Fitting a nanobody to a bacterial nucleotidyltransferase domain

How does a protein grip a surface where positive charges, negative charges and aromatic rings lie side by side? Each charge that loses its water needs a new partner, while the rings call for close nonpolar packing. That was the problem facing a nanobody at this site on a bacterial nucleotidyltransferase domain-containing protein. All the structures and outcomes here are a model's predictions, plausible but never measured.

The target sequence was: MNPKKIDLSQIINAILREVDAEKVILFGSRARGDNKPTSDLDLLVIEKGKFSKERSRWNETKKIRMALKDYKISKDILVFTEEEVNYWKDSINHIIPTCLEEGKVLYERS

The starting nanobody was: DVQLQESGGGLVQAGGSLRLSCAASGSTSNIPESGWWRQAPGKEREFVARISGIGRTDLADSVKGRFTISIDSAENTLALQMNRLKPEDTAVYYCFAFFRREYWGQGTQVTVSS

Predicted complex (target, then binder):
């Protein structure tokens, strides 16, 4: 079986079919441009609203991972709410500022 | 990688209290979600409680008002305070953390006698 090649446009479409994202940000080596073909796929998915029993961070993340299962590379999928992003955006020891500073916005709701 | 270790389980009489702790490698401030599940003999693992990195909590209906979940940032531990315990709370309690992927502890036994 040939592993599916990275196509960011198709990846975004797959994510949007599963979750109601406000923004999707590529971060890490692929965003910086210093990646190898085997590098992780690092994505921050930002959703509006709060997580609940009916819509949990865990289930949202699992839906995204299942939609991307045919990409045979390690995936670092972070799912945060807008409230959480605003909470952490100025915290020097958190991953969110790094994602916002080095990341490339692949999708943003107009 | 994250490793999780539960402690605080044991035998307690109905109506009593226990406090479970879960130690994680690294800082809990970057873990967006952590919590507890439990499994009674012959039953499927069931959700007990979760807490986000910003302190938002969600508890199963069967434990609301009796259990409290918290993070001790000074000690980098996740805690479950269990009050007014009932025999039906008897189970192995598992700590979990959702830090980029799922991590689970080995479990700690809680036994509530009548």
């Amino acid at each position: 079986m040939n592993p599916k090649k990275i196509d960011l446009s198709q990846i975004i479409n797959a994510i949007l079919r599963e979750v109601d994202a406000e923004k999707v940000i590529l971060f890490g080596s692929r965003a910086r441009g210093d990646n190898k073909p085997t590098s992780d796929l690092d994505l921050l998915v930002i959703e509006k609203g709060k997580f609940s029993k009916e819509r949990s961070r865990w289930n949202e993340t699992k839906k995204i991972r299942m939609a991307l299962k045919d990409y045979k590379i390690s995936k670092d999928i972070l799912v945060f709410t807008e409230e959480e992003v605003n909470y952490w955006k100025d915290s020097i020891n958190h991953i969110i500022p790094t994602c916002l500073e080095e990341g490339k916005v692949l999708y943003e709701r107009s | 990688d994250v490793q999780l270790q539960e402690s605080g389980g044991g035998l307690v009489q109905a109506g009593g209290s226990l406090r479970l702790s879960c130690a994680a490698s690294g800082s809990t401030s970057n873990i967006p979600e952590s919590g507890w599940w439990r499994q009674a003999p012959g039953k499927e693992r069931e959700f007990v409680a979760r807490i986000s990195g910003i302190g938002r909590t969600d508890l199963a209906d069967s434990v609301k008002g009796r259990f409290t979940i918290s993070i001790d940032s000074a000690e980098n531990t996740l805690a479950l305070q269990m009050n007014r315990l009932k025999p039906e709370d008897t189970a192995v309690y598992y700590c979990f953390a959702f830090f980029r992927r799922e991590y689970w502890g080995q479990g700690t036994q809680v036994t509530v006698s009548s």

Residues are numbered sequentially along each chain, with no antibody scheme. All three binding loops, CDR1, CDR2 and CDR3, met the target at the outset. Each step made one change to the best design so far, which we'll call the template.

The first change, E to D at position 33 in CDR1, weakened predicted binding. The binder's E33 had packed against the target's R57 and formed a salt bridge with it, but the variant could not be placed reliably. Aspartate keeps the charge and is one carbon shorter, so reach probably mattered. The starting design remained the template.

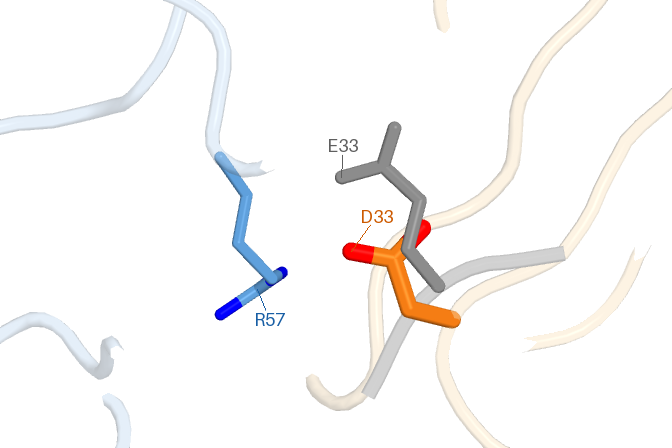
E to D at position 33, overlaid on the template's pose near target R57, with the old side chain gray, the new one orange and the target blue. In every panel, a dashed line is a polar contact in that particular model; the discussion ignores those that don't recur across predictions.

Let's talk about S to P at position 52, in CDR2. It hurt predicted binding. The serine had only grazed the target's R57 and E84, so lost contacts hardly explain why the variant found no convincing pose. Proline restricts the backbone and may have distorted the loop. Serine stayed.

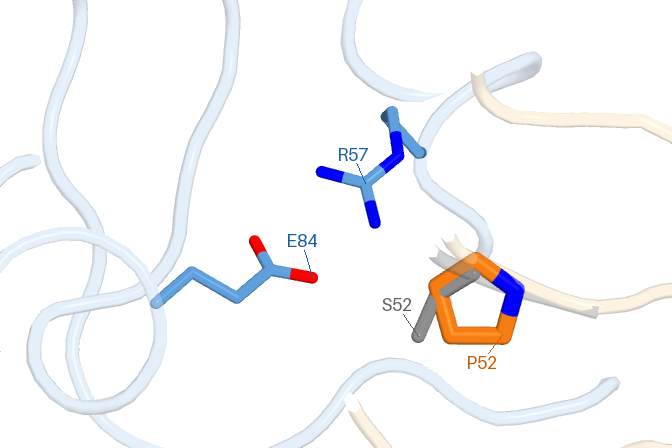
S to P at position 52, overlaid on the template's pose near target R57 and E84.

After P to A at position 32, in CDR1, the binder was predicted to bind more tightly. Like proline, alanine made a backbone hydrogen bond to the target's R57 and rested against R57 and F80. The new contacts came in CDR3, where F99 settled onto the target's L78 and I95. Perhaps the smaller, less constrained residue let the loops seat better. This design became the template.

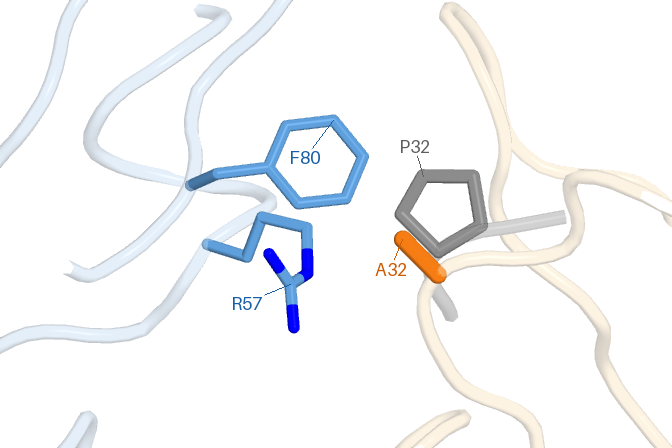
P to A at position 32, with target R57 and F80.

The binder bearing E to P at position 102, in CDR3, was modelled to engage the target about as tightly as the template did. Both residues lay against the target's W58, suggesting that this contact needed no negative charge. With nothing gained, the template kept E102.

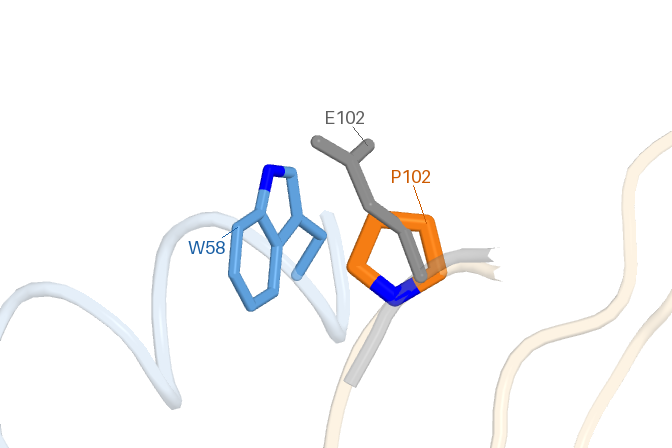
E to P at position 102, with target W58.

With I to K at position 54, in CDR2, computed affinity was far lower than the template's. Isoleucine had nestled against the target's E83, E84, Y87 and W88, whereas the lysine variant had no dependable pose. Those glutamates might seem to invite a positive charge, but nonpolar packing on the rings apparently counted for more. The change was dropped.

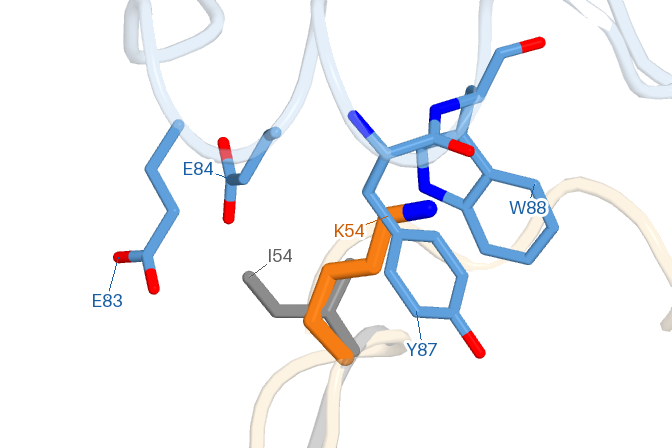
I to K at position 54, overlaid on the template's pose near target E83, E84, Y87 and W88.

Changing D to R at position 58, in CDR2, greatly weakened predicted binding. Aspartate had only brushed the target's S52 and K53, yet with arginine the binder's placement became uncertain. A long, positive side chain beside that lysine could have brought both crowding and repulsion. D58 was retained.

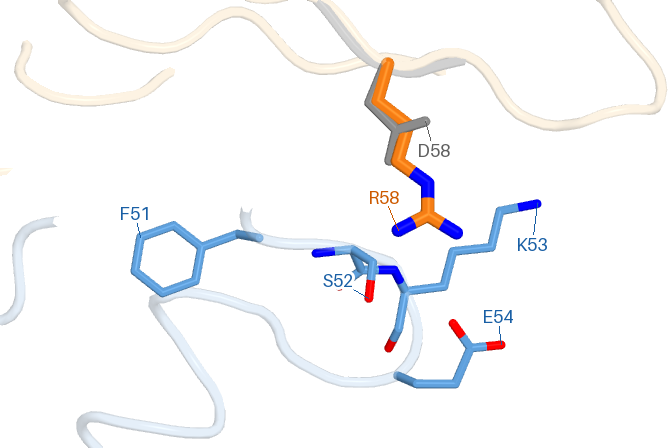
D to R at position 58, overlaid on the template's pose near target F51, S52, K53 and E54.

Now consider I to P at position 54. It badly hurt predicted binding, leaving no trustworthy arrangement of the complex. Proline is nonpolar, but its ring folds back onto the backbone and probably could not cover the target's E83, E84, Y87 and W88 as isoleucine had. It may also have bent CDR2. The template stood.

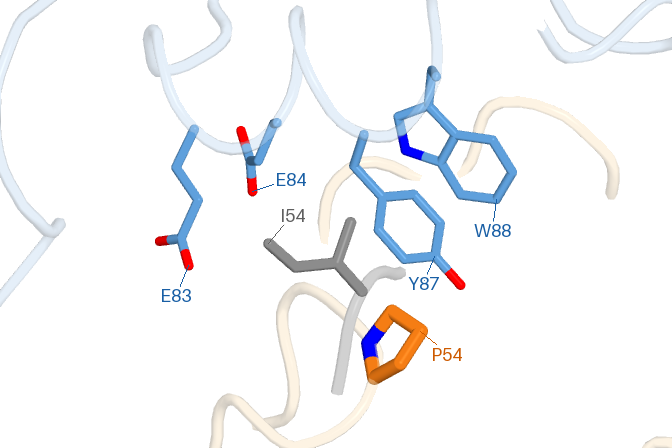
I to P at position 54, overlaid on the template's pose near target E83, E84, Y87 and W88.

After R to N at position 56, in CDR2, the binder was expected to hold on more tightly. Arginine had formed a salt bridge with the target's E83, but at the price of sitting close to the target's positive K50. Neutral asparagine hydrogen-bonded to both and still lay against K50. Relief from repulsion plausibly outweighed the lost bridge, and N56 joined A32 in the template.

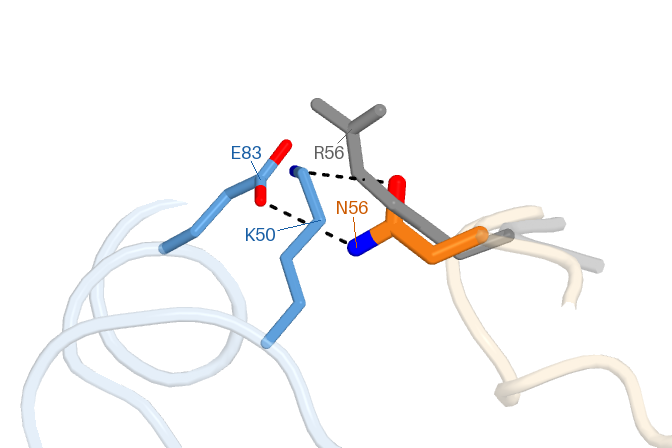
R to N at position 56, with target K50 and E83.

The binder carrying D to H at position 58 was predicted to engage the target less tightly than the template did. In this template, D58 accepted a hydrogen bond from the backbone of the target's K53. Histidine leaned on the target's S52 and K53 but lost that bond, apparently a poor trade. Aspartate stayed.

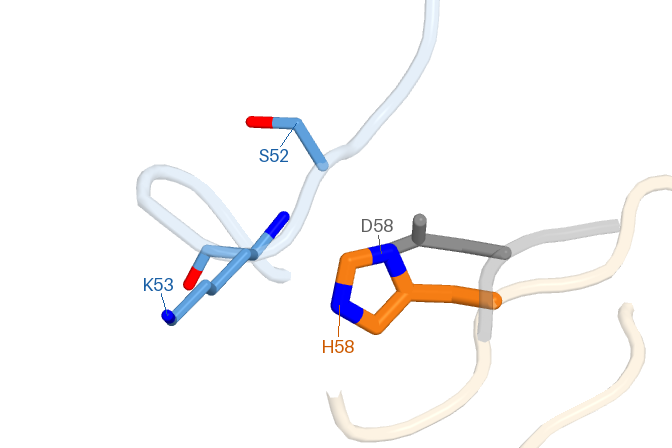
D to H at position 58, with target S52 and K53.

For F to W at position 98, in CDR3, computed affinity was about the same as the template's. Either ring packed against the target's R57, W58 and T61, so the larger one reached no new partners. Elsewhere, the binder's D58 gained a salt bridge to the target's K53, without evident net benefit. The template kept F98.

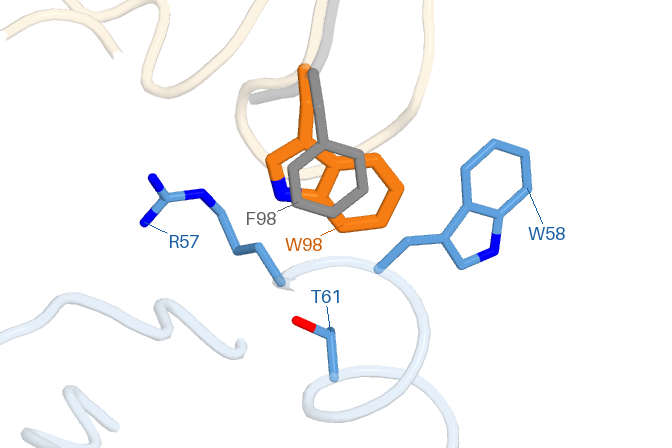
F to W at position 98, with target R57, W58 and T61.

Changing A to V at position 32 sharply weakened predicted binding. Alanine had fitted against the target's R57 and F80, its backbone bonded to R57, while the valine variant could not be positioned with confidence. Valine branches right beside the backbone, where there was probably little room. A32 remained.

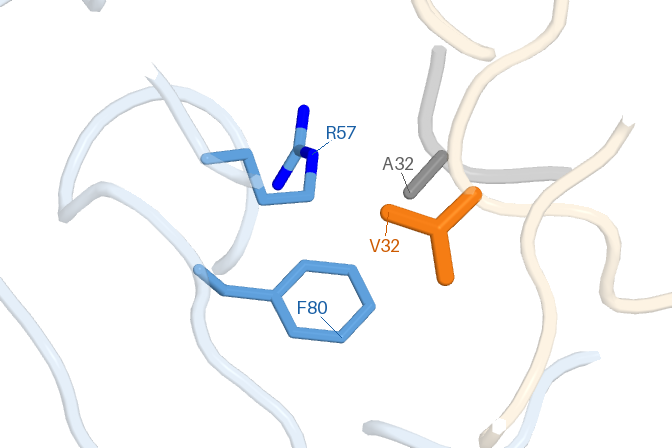
A to V at position 32, overlaid on the template's pose near target R57 and F80.

Let's return to I to K at position 54, now on a template containing N56. It severely hurt predicted binding. Isoleucine's packing on the target's E83, E84, Y87 and W88 again gave way to an unresolved complex. Removing the binder's nearby positive R56 had evidently not made lysine acceptable, and I54 stayed.

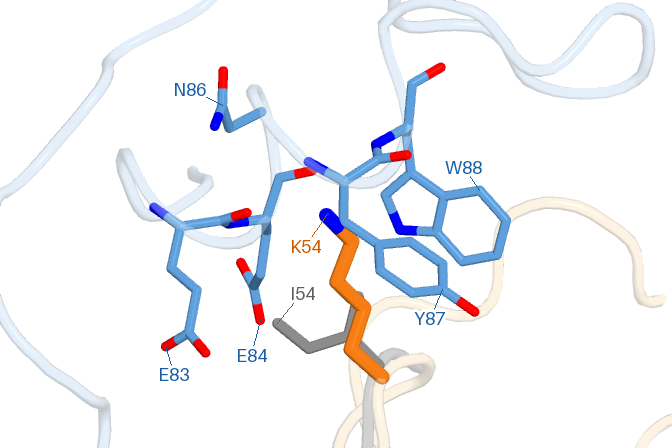
I to K at position 54, overlaid on the template's pose near target E83, E84, N86, Y87 and W88.

After E to Q at position 102, the binder was predicted to bind more tightly. Glutamate had rested on the target's W58, and its neutral counterpart only skimmed that ring. The binder's D58 gained a salt bridge to the target's K53, but the same bridge had accompanied W98 without an improvement, so the contacts don't fully explain this result. Q102 entered the template.

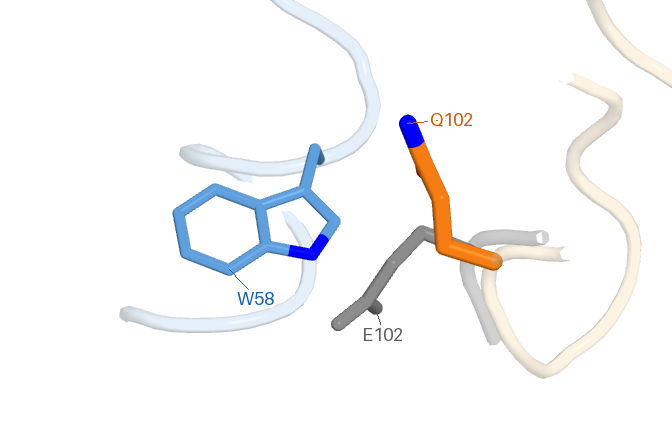
E to Q at position 102, with target W58.

The binder bearing N to G at position 56 was modelled to engage the target far less tightly than the template did. By now, asparagine made only glancing contact with the target's K50 and E83, and glycine made no lasting contact at all. The binder's framework residue F47 also came off the target's K53. Although the binder's F98 gained packing on the target's T61, and its D58 escaped the like charge of the target's E54, these did not compensate. Glycine's flexibility may have unsettled CDR2 and shifted the binder. N56 was kept.

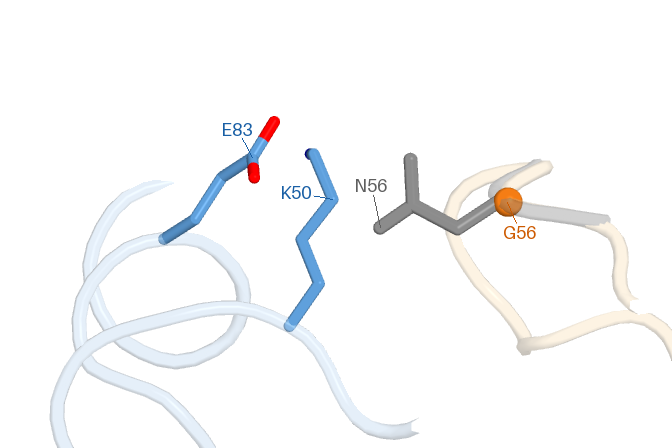
N to G at position 56, with target K50 and E83.

With E to M at position 33, expected affinity fell far below the template's. Glutamate had formed a salt bridge with the target's R57, and the methionine variant yielded no clear binding mode. Methionine offers length without charge, just as aspartate had offered charge without length, so this position seemed to need both. E33 stayed.

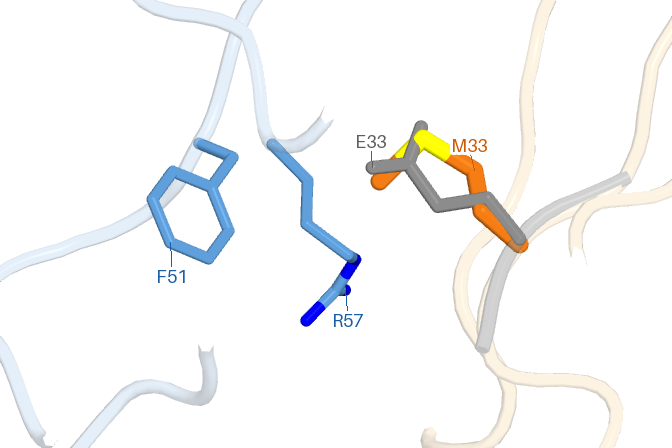
E to M at position 33, overlaid on the template's pose near target F51 and R57.

Changing I to N at position 54 weakened predicted binding. Asparagine still met the target's Y87 but gave up isoleucine's packing on E83, E84 and W88. Farther away, the binder's F47 left the target's K53, and its D58 lost both its packing on the target's S52 and its hydrogen bond to the K53 backbone. A small polar group probably anchored this side of the interface less well. The change was set aside.

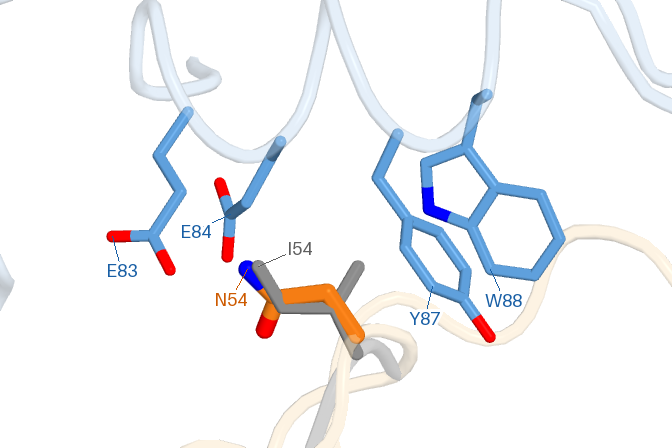
I to N at position 54, with target E83, E84, Y87 and W88.

Let's look at R to E at position 100, in CDR3. It did great harm to predicted binding. Arginine had lain against the target's D76 in a salt bridge, and no credible pose emerged with glutamate. Reversing the charge presumably turned attraction into repulsion. The template kept R100.

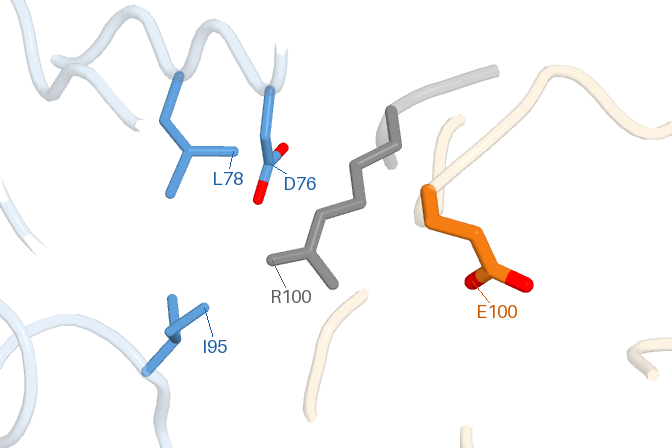
R to E at position 100, overlaid on the template's pose near target D76, L78 and I95.

The best design overall combined P to A at position 32, R to N at position 56 and E to Q at position 102. Its predicted binding was far better than the starting nanobody's, though confidence in its modelled interface was only moderate.

Its sequence was: DVQLQESGGGLVQAGGSLRLSCAASGSTSNIAESGWWRQAPGKEREFVARISGIGNTDLADSVKGRFTISIDSAENTLALQMNRLKPEDTAVYYCFAFFRRQYWGQGTQVTVSS

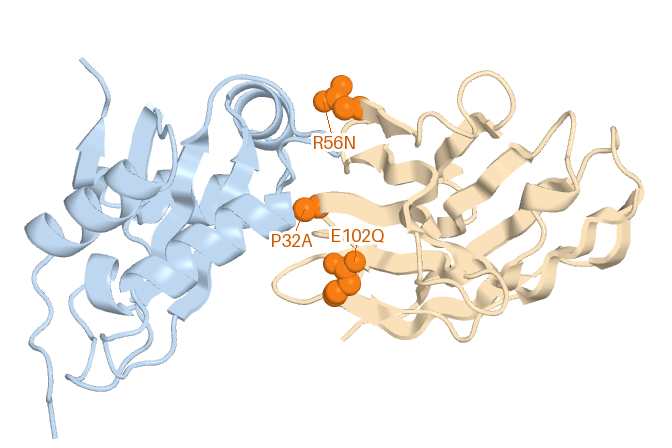
The final complex, with the target pale blue, the binder pale orange and the changed side chains A32, N56 and Q102 as orange spheres.

So what did this target want from a binder? Around its R57 and F80, the predictions favored a small alanine at binder position 32 and a full-length glutamate at 33, while the binder's S29 and N30 hydrogen-bonded to the target backbone at N93 and I95. Against the target's Y87 and W88, they favored a branched, nonpolar isoleucine at 54. The target's K53 was held by an aspartate at binder position 58, along with framework residues F47 and D61. In CDR3, an aromatic ring at 98 covered the target's R57 and W58, F99 lay on its L78 and I95, and a positive arginine at 100 paired with its D76. At the lightly contacting binder positions 56 and 102, neutral amides fared best.

The predictions argued against a positive charge at binder position 54, 56 or 58, histidine at 58, and a negative charge at 100. They also disfavored valine at 32, a shorter or uncharged side chain at 33, a polar one at 54, and changes likely to disturb the CDR2 backbone, namely proline at 52 or 54 and glycine at 56.